# Designing a minibinder against DNA polymerase III subunit chi

The site on DNA polymerase III subunit chi from a Porticoccaceae bacterium poses a problem of mixed chemistry. Aliphatic and aromatic side chains lie among lysines, an arginine and other polar groups, so a binder has to cover nonpolar surface without stranding charges or hydrogen-bonding groups. All structures are models, and every verdict on binding comes from a prediction, not a measurement.

Target sequence: MTRIDFKKFNNNEVCISGFIYNFIKSNYLRKNPVLCLVPSEEIKEKISNILWTQEPASFLPHSTSRTKELINISDKPEPLDHSNLLINFNEKSCDWFSRFDSVTEIIISDPTNIKAKQKSYTHYKRFGYEVAFEDLTVINS

Starting design, a minibinder of 64 residues: MSIAEEILEEILEDNKHFFKAFLEQYRSAEEEGDEERMEKSIEAFMEFLEMLLEEFEERLEENQ

The predicted pose of the binder on its target:
């Protein structure tokens, strides 16, 4: 049964970049395929650049094409034959989420995004899925 | 516990993180002086409350 996990960030690009890199890297090392859905070509390029440059001597092989690879980053609402981990940067949940073992919904500190993600959270709960929420807005004042 | 009380408790528990998220988003906008984001936050929060009211009404009807 698909596990749903919401992860909330502030709008600090460094914190988001570090998390995404480590999250995808850990799955890559375990040979767990990752599909990362993004809302635009711009965001696709940003995430691809994170995977390329986050560590000085490191490169995570990935594809932004529609051909399935171990790590795919896509701005199209298609599963690309993935069924393991979906990372969803889109505001709306995917109708085909249930084909995945795990779905990670990304919440940023933006009122439109928060509202859309709340709708998705309620939707998953109503369908009886186990839904977790992790607040990653690290606050050390 | 009445059925209405059970439904309300569930709605509050399921959405506690989003109440916090809207509050934190508004505070962040206020600290930055971002009046547009403050206004959008209020609008989004009002819509969120409307959705919770609708959910509460639906669940009450389902249990009658």
């Amino acid at each position: 049964m698909t596990r749903i996990d919401f992860k909330k960030f502030n709008n600090n690009e460094v914190c988001i970049s570090g998390f995404i890199y480590n999250f995808i890297k850990s799955n890559y090392l375990r040979k767990n395929p990752v599909l990362c859905l993004v809302p635009s070509e711009e965001i696709k390029e940003k995430i691809s650049n994170i995977l390329w440059t986050q560590e000085p001597a490191s490169f995570l092989p990935h594809s932004t094409s529609r051909t399935k690879e171990l790590i795919n980053i896509s701005d199209k609402p298609e599963p690309l034959d993935h069924s393991n981990l979906l990372i969803n940067f889109n505001e709306k949940s995917c109708d085909w989420f249930s084909r995945f073992d795990s779905v990670t919904e990304i919440i940023i500190s933006d009122p439109t995004n928060i509202k859309a993600k709340q709708k998705s959270y309620t939707h998953y709960k109503r369908f009886g899925y186990e839904v977790a929420f992790e607040d990653l807005t690290v606050i050390n004042s | 516990m009445s059925i209405a009380e059970e439904i309300l408790e569930e709605i509050l528990e399921d959405n506690k993180h989003f109440f916090k998220a809207f509050l934190e988003q508004y505070r962040s906008a206020e600290e930055e002086g971002d009046e547009e984001r403050m206004e959008k936050s209020i609008e989004a929060f009002m819509e969120f409350l409307e959705m919770l009211l609708e959910e509460f009404e639906e669940r009450l009807e389902e249990n009658q």

The binder meets the target with two helices. Below, K8 and all residues numbered above 100 belong to the target, and the rest belong to the binder. Each design modifies the best design so far.

## F22Y and Q25E

In helix 1, F22 rests against target I114 and K115, and Q25 lies along S109, D110, P111 and I114. With F22Y and Q25E, binding is predicted to be tighter than in the starting design, and both are kept.

Y22 retains I114 but leaves K115, while E25 loses S109. An added negative charge may suit this lysine-rich site, though the contacts do not explain the gain.

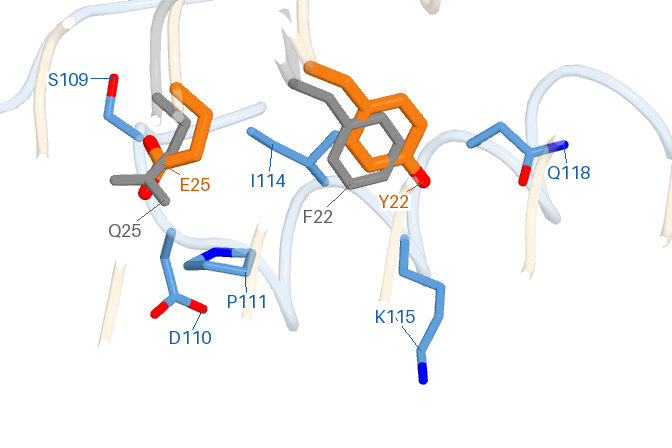
Q25E and F22Y near target P111, I114 and K115, with old side chains gray, new ones orange and target residues blue. Only one of the repeated predictions is pictured each time, with dashes for its possible hydrogen bonds; some don't hold up in repeat predictions, and the text doesn't count them.

## E25Y, F48L and E55W

E25 touches target D110, P111 and I114. In helix 2, F48 lies against Q118 and E55 grazes R126. The E25Y, F48L and E55W variant is expected to bind far less avidly than the best design so far, and is dropped.

No reliable binding arrangement emerges. Trading acids for bulky rings may cause crowding or weaken the attraction to a basic surface, but no single substitution can be blamed.

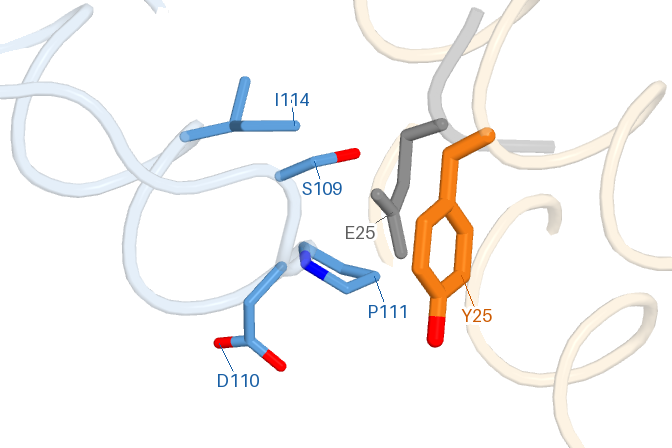
E25Y beside target S109, D110, P111 and I114.

## A21V and A44N

A21 in helix 1 touches target K8, and A44 in helix 2 touches K115. With A21V and A44N, the modelled interaction is reinforced, and both carry forward.

V21 now reaches I114 and F133 as well, plausibly filling nonpolar space that a methyl group leaves open. N44 adds a hydrogen bond to the backbone of P111. Either could outweigh the salt bridge lost between E24 and K8.

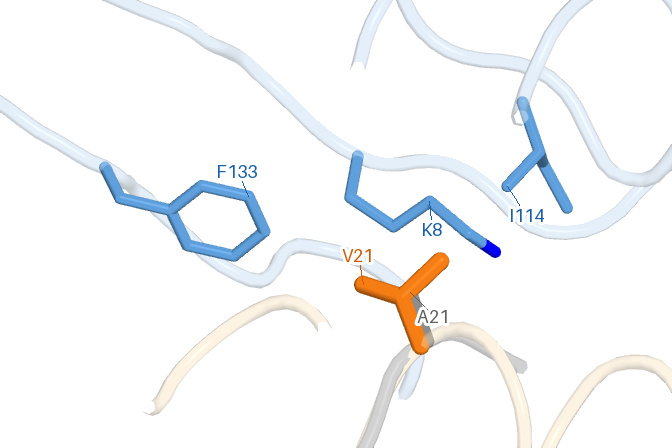
A21V among target K8, I114 and F133.

## F48H, M51E and E55I

Along helix 2, F48 contacts target Q118, M51 contacts Q118 and T122, and E55 has no steady partner. The predicted effect of F48H, M51E and E55I is favorable, and this becomes the best design so far.

H48 and E51 both hydrogen-bond to Q118, E51 forms a salt bridge with K119, and I55 brushes T122. This polar stretch seems to reward partners that bond with it as well as cover it, although the individual contributions are unresolved.

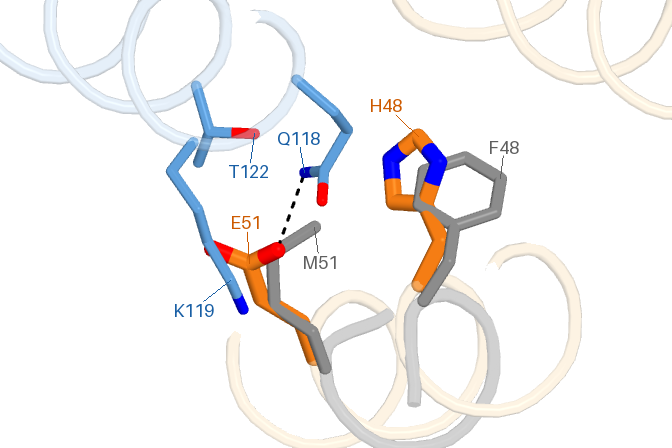
M51E and F48H with target Q118, K119 and T122.

## E24Y and E47L

E24 in helix 1 sits near the like-charged target D135, while E47 in helix 2 forms a salt bridge with K115. E24Y and E47L may render the binder much less potent, according to the prediction, and are discarded.

The binder adopts a different pose, in which neither new residue holds a contact. Losing the K115 bridge may cost more than relieving the repulsion gains.

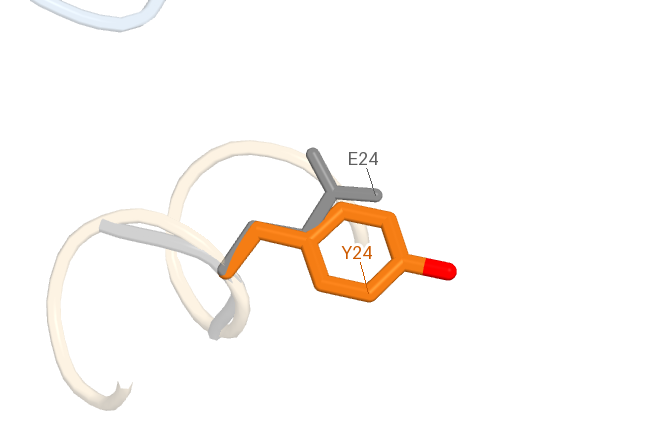
E24Y, with the old binder laid onto the new pose and no target residue close enough to draw.

## F18R and E24I

F18 in helix 1 nestles among target I107, I114, K117, Q118, Y121 and F133, and E24 remains near D135. Carrying F18R and E24I, the binder forms a much weaker predicted interaction than the best design so far, so neither is kept.

The model cannot place it with confidence. Arginine is the likelier cause, since it would push a positive charge into a largely nonpolar pocket beside K117.

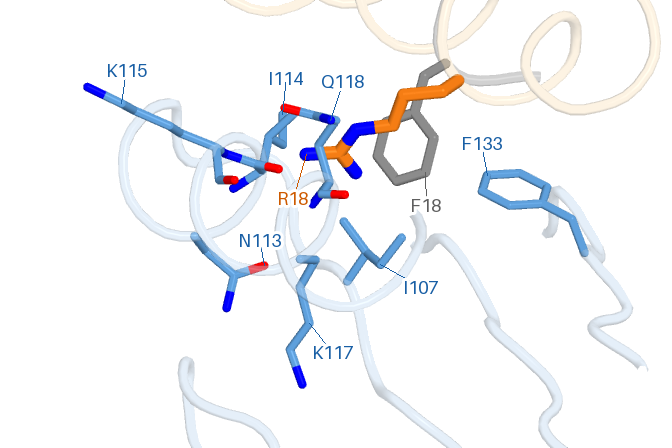
F18R laid onto the earlier pose, among target residues including I107, I114, K117 and F133.

## H17D, E24T and H48F

H17 in helix 1 leans on target F133, E24 neighbors D135, and H48 hydrogen-bonds to Q118. H17D, E24T and H48F are predicted to give looser binding than the best design so far and are set aside.

D17 keeps F133 and gains a hydrogen bond to Y121, while T24 has no lasting contact. F48 still covers Q118 but cannot hydrogen-bond to it, which may account for the decline.

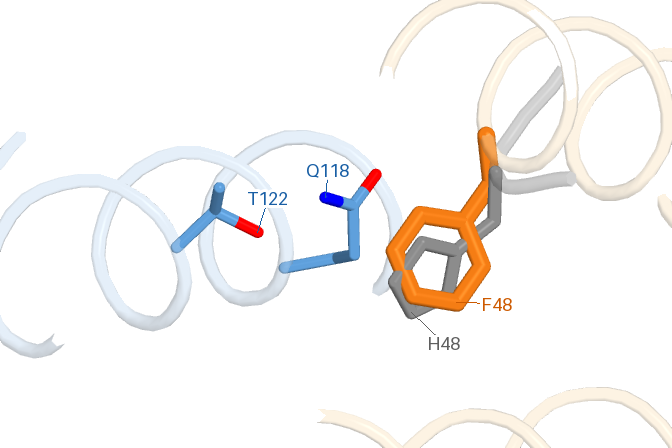
H48F next to target Q118 and T122.

## N15H, R37K and S41T

N15 in helix 1 only skims target Y121 and T122. In helix 2, R37 lies against P111 and S41 has no steady contact. The N15H, R37K and S41T variant is predicted to bind more avidly than the best design so far, and takes its place.

H15 settles against T122, and T41 lightly touches P111. K37 keeps P111 and hydrogen-bonds to both the backbone and side chain of S109, which may secure this end of the interface, though it is not tested alone.

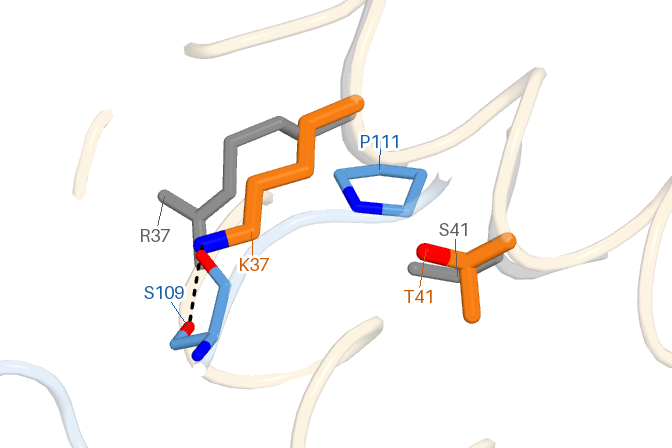
R37K and S41T by target S109 and P111.

## M38A and E39Q

M38 and E39 in helix 2 make no sustained contact with the target. After M38A and E39Q, the computed interaction is essentially undisturbed, and the best design so far stands.

The replacements do not engage the target either, which probably explains the indifference.

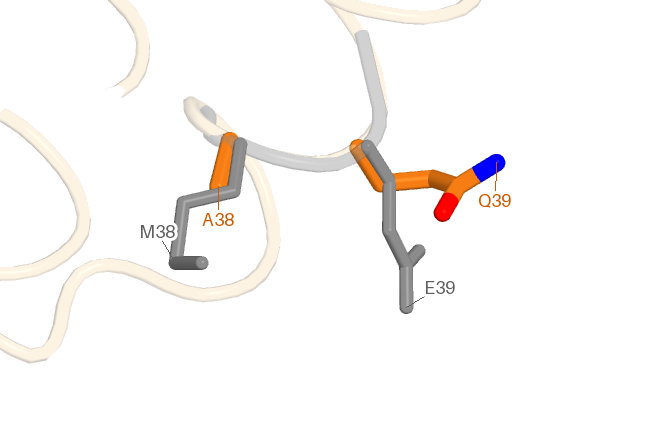
M38A and E39Q, with no target residue close enough to draw.

## D14F and E58Q

D14 in helix 1 forms a salt bridge with target K125 and a backbone hydrogen bond with Y121. E58 in helix 2 pairs with R126. The predicted effect of D14F and E58Q is severely detrimental, and they are not retained.

No dependable pose is found. Both substitutions remove the partner of a basic residue, so this end of the site probably relies on charge pairing.

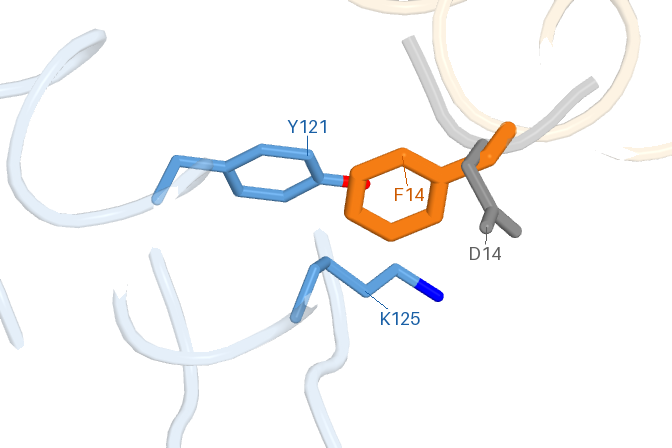
D14F laid onto the earlier pose, near target Y121 and K125.

## H17G and F19I

H17 rests on target F133, whereas F19, also in helix 1, has no regular partner. H17G and F19I are expected to leave the binder about as potent as the best design so far, and are not adopted.

G17 hardly reaches F133, and I19 stays clear of the target. The histidine contact seems dispensable, although new contacts from Y22 to I114 and Q118 could mask a loss.

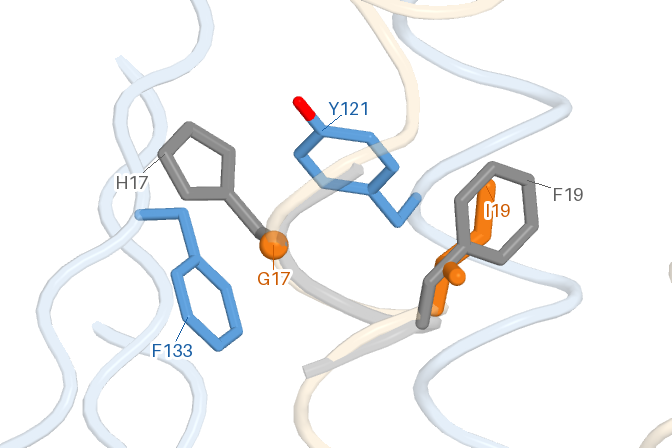
H17G with target Y121 and F133.

## D14E, E25P and E47S

D14 pairs with target K125, and E47 with K115. E25 by now forms a salt bridge with K8, hydrogen-bonds to S109 and touches I114. Carrying D14E, E25P and E47S, the binder has a far weaker modelled interaction than the best design so far, and all are rejected.

Its placement becomes uncertain. Proline may distort helix 1, the substitutions at 25 and 47 both remove salt bridges, and the longer acid at 14 may fit poorly. These effects cannot be separated.

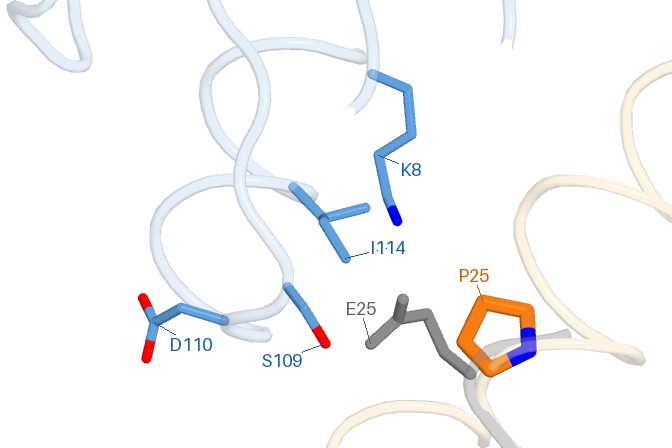
E25P laid onto the earlier pose, beside target K8, S109, D110 and I114.

## H17D and H48F

H17 contacts target F133, and H48 hydrogen-bonds to Q118. With H17D and H48F, this time leaving E24 in place, predicted binding is looser than in the best design so far, which remains unchanged.

Again D17 bonds to Y121 and F48 loses the bond to Q118, so the decline does not require E24T. Since position 17 tolerates glycine, H48F is the stronger suspect, but aspartate could carry a penalty of its own.

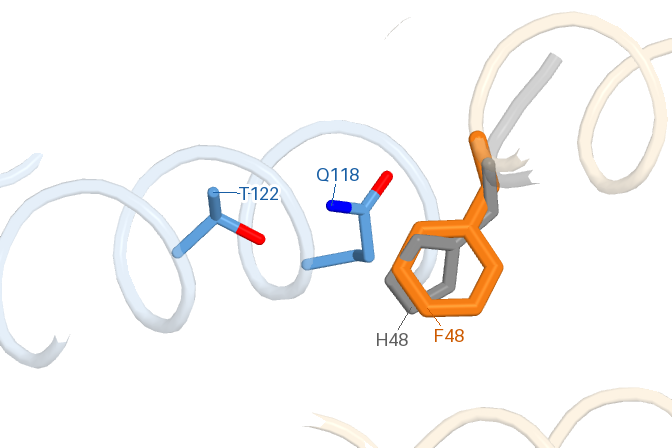
H48F alongside target Q118 and T122.

## F18M and H48K

F18 fills the pocket bounded by target I107, I114, Y121 and F133, and H48 partners Q118. The F18M and H48K variant is predicted to bind far less avidly than the best design so far, and is abandoned.

It yields no trustworthy pose. Flexible methionine may be a poor stand-in for a flat ring, and lysine brings positive charge toward K115 and K119.

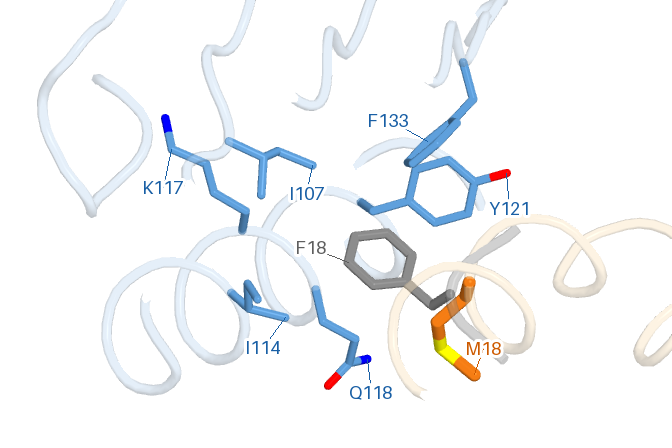
F18M laid onto the earlier pose, with target I107, I114, K117, Q118, Y121 and F133.

## F18L and Y22F

F18 occupies the same pocket, while Y22 makes only glancing contact with target I114 and Q118. With F18L and Y22F, the predicted interaction is badly undermined, and neither goes forward.

The binder has no well-defined position. Because the starting design docks with F22, leucine at 18 is the more probable cause, suggesting that hydrophobicity alone does not satisfy this pocket.

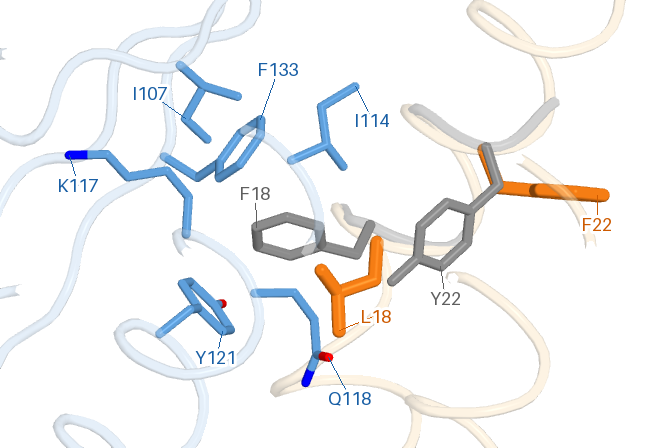
F18L and Y22F laid onto the earlier pose, near target I107, I114, Q118, Y121 and F133.

## E9A, H17G and K40A

In helix 1, E9 has no stable contact and H17 touches target F133. K40 in helix 2 touches P111. The computed effect of E9A, H17G and K40A is about neutral, so the best design so far is retained.

A9 remains out of contact, G17 just grazes F133, and A40 still meets P111. That last contact apparently needs neither the length nor the charge of lysine.

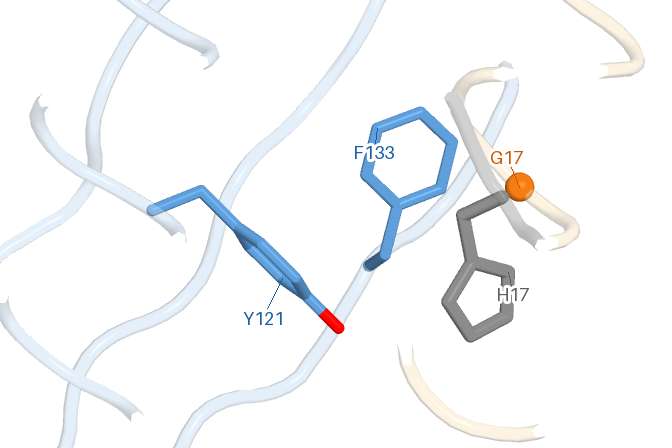
H17G near target Y121 and F133.

## F18L, E47F and E51D

F18 sits in its pocket, E47 pairs with target K115, and E51 engages Q118, K119 and T122. F18L, E47F and E51D are predicted to render the binder much less potent than the best design so far, and are left out.

No convincing complex results. The pocket loses its ring, K115 loses its counter-charge, and aspartate may be too short to bridge Q118 and K119. Any of these could contribute.

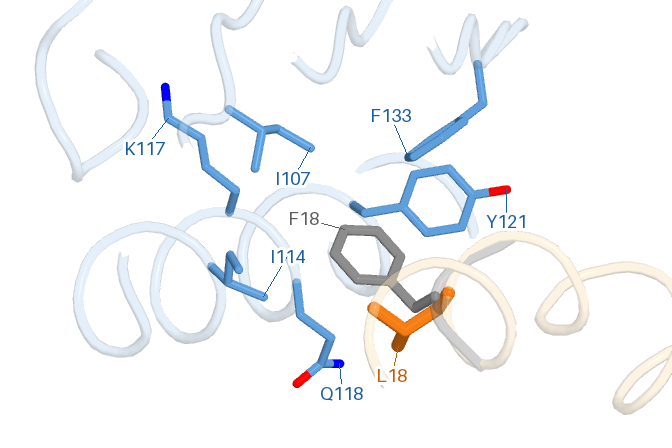
F18L laid onto the earlier pose, among target I107, I114, K117, Q118, Y121 and F133.

## What this target wants from a binder

The best design overall is the one completed by N15H, R37K and S41T. It also carries A21V, F22Y, Q25E, A44N, F48H, M51E and E55I. Its interface is modelled with confidence, and it is predicted to bind far better than the starting design.

Final sequence: MSIAEEILEEILEDHKHFFKVYLEEYRSAEEEGDEEKMEKTIENFMEHLEELLEIFEERLEENQ

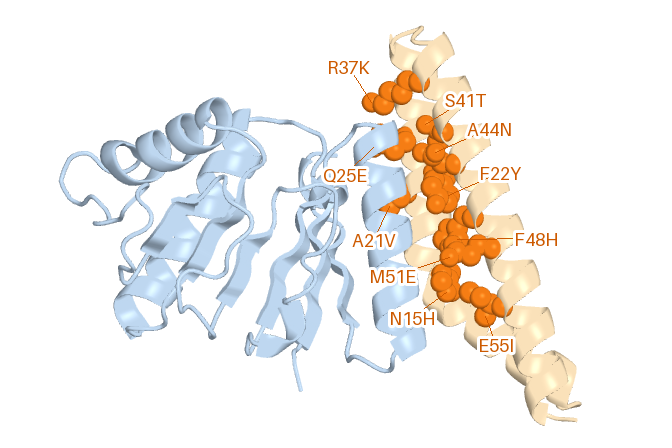
The final complex, with the target pale blue, the binder pale orange and side chains that differ from the start as orange spheres.

The predictions favor a nonpolar anchor on helix 1: phenylalanine at 18, among target I107, I114, Y121 and F133, with valine at 21 alongside. Around it they favor acids facing basic target residues, with D14 at K125, E25 at K8, E47 at K115, E51 at K119 and E58 at R126. Hydrogen-bonding side chains complete the interface, with K37 at S109, N44 at the P111 backbone, and H48 and E51 at Q118. Positions 9, 19, 38 and 39 tolerate the changes tried, and 17 and 40 accept small residues.

The predictions argue against replacing F18 with arginine, methionine or leucine, stripping the salt-bridging acids, giving up histidine at 48, or putting proline into helix 1. Every design that changes E24 also fares worse, despite its closeness to D135. Because all substitutions are made in groups, these preferences for individual positions remain inferences.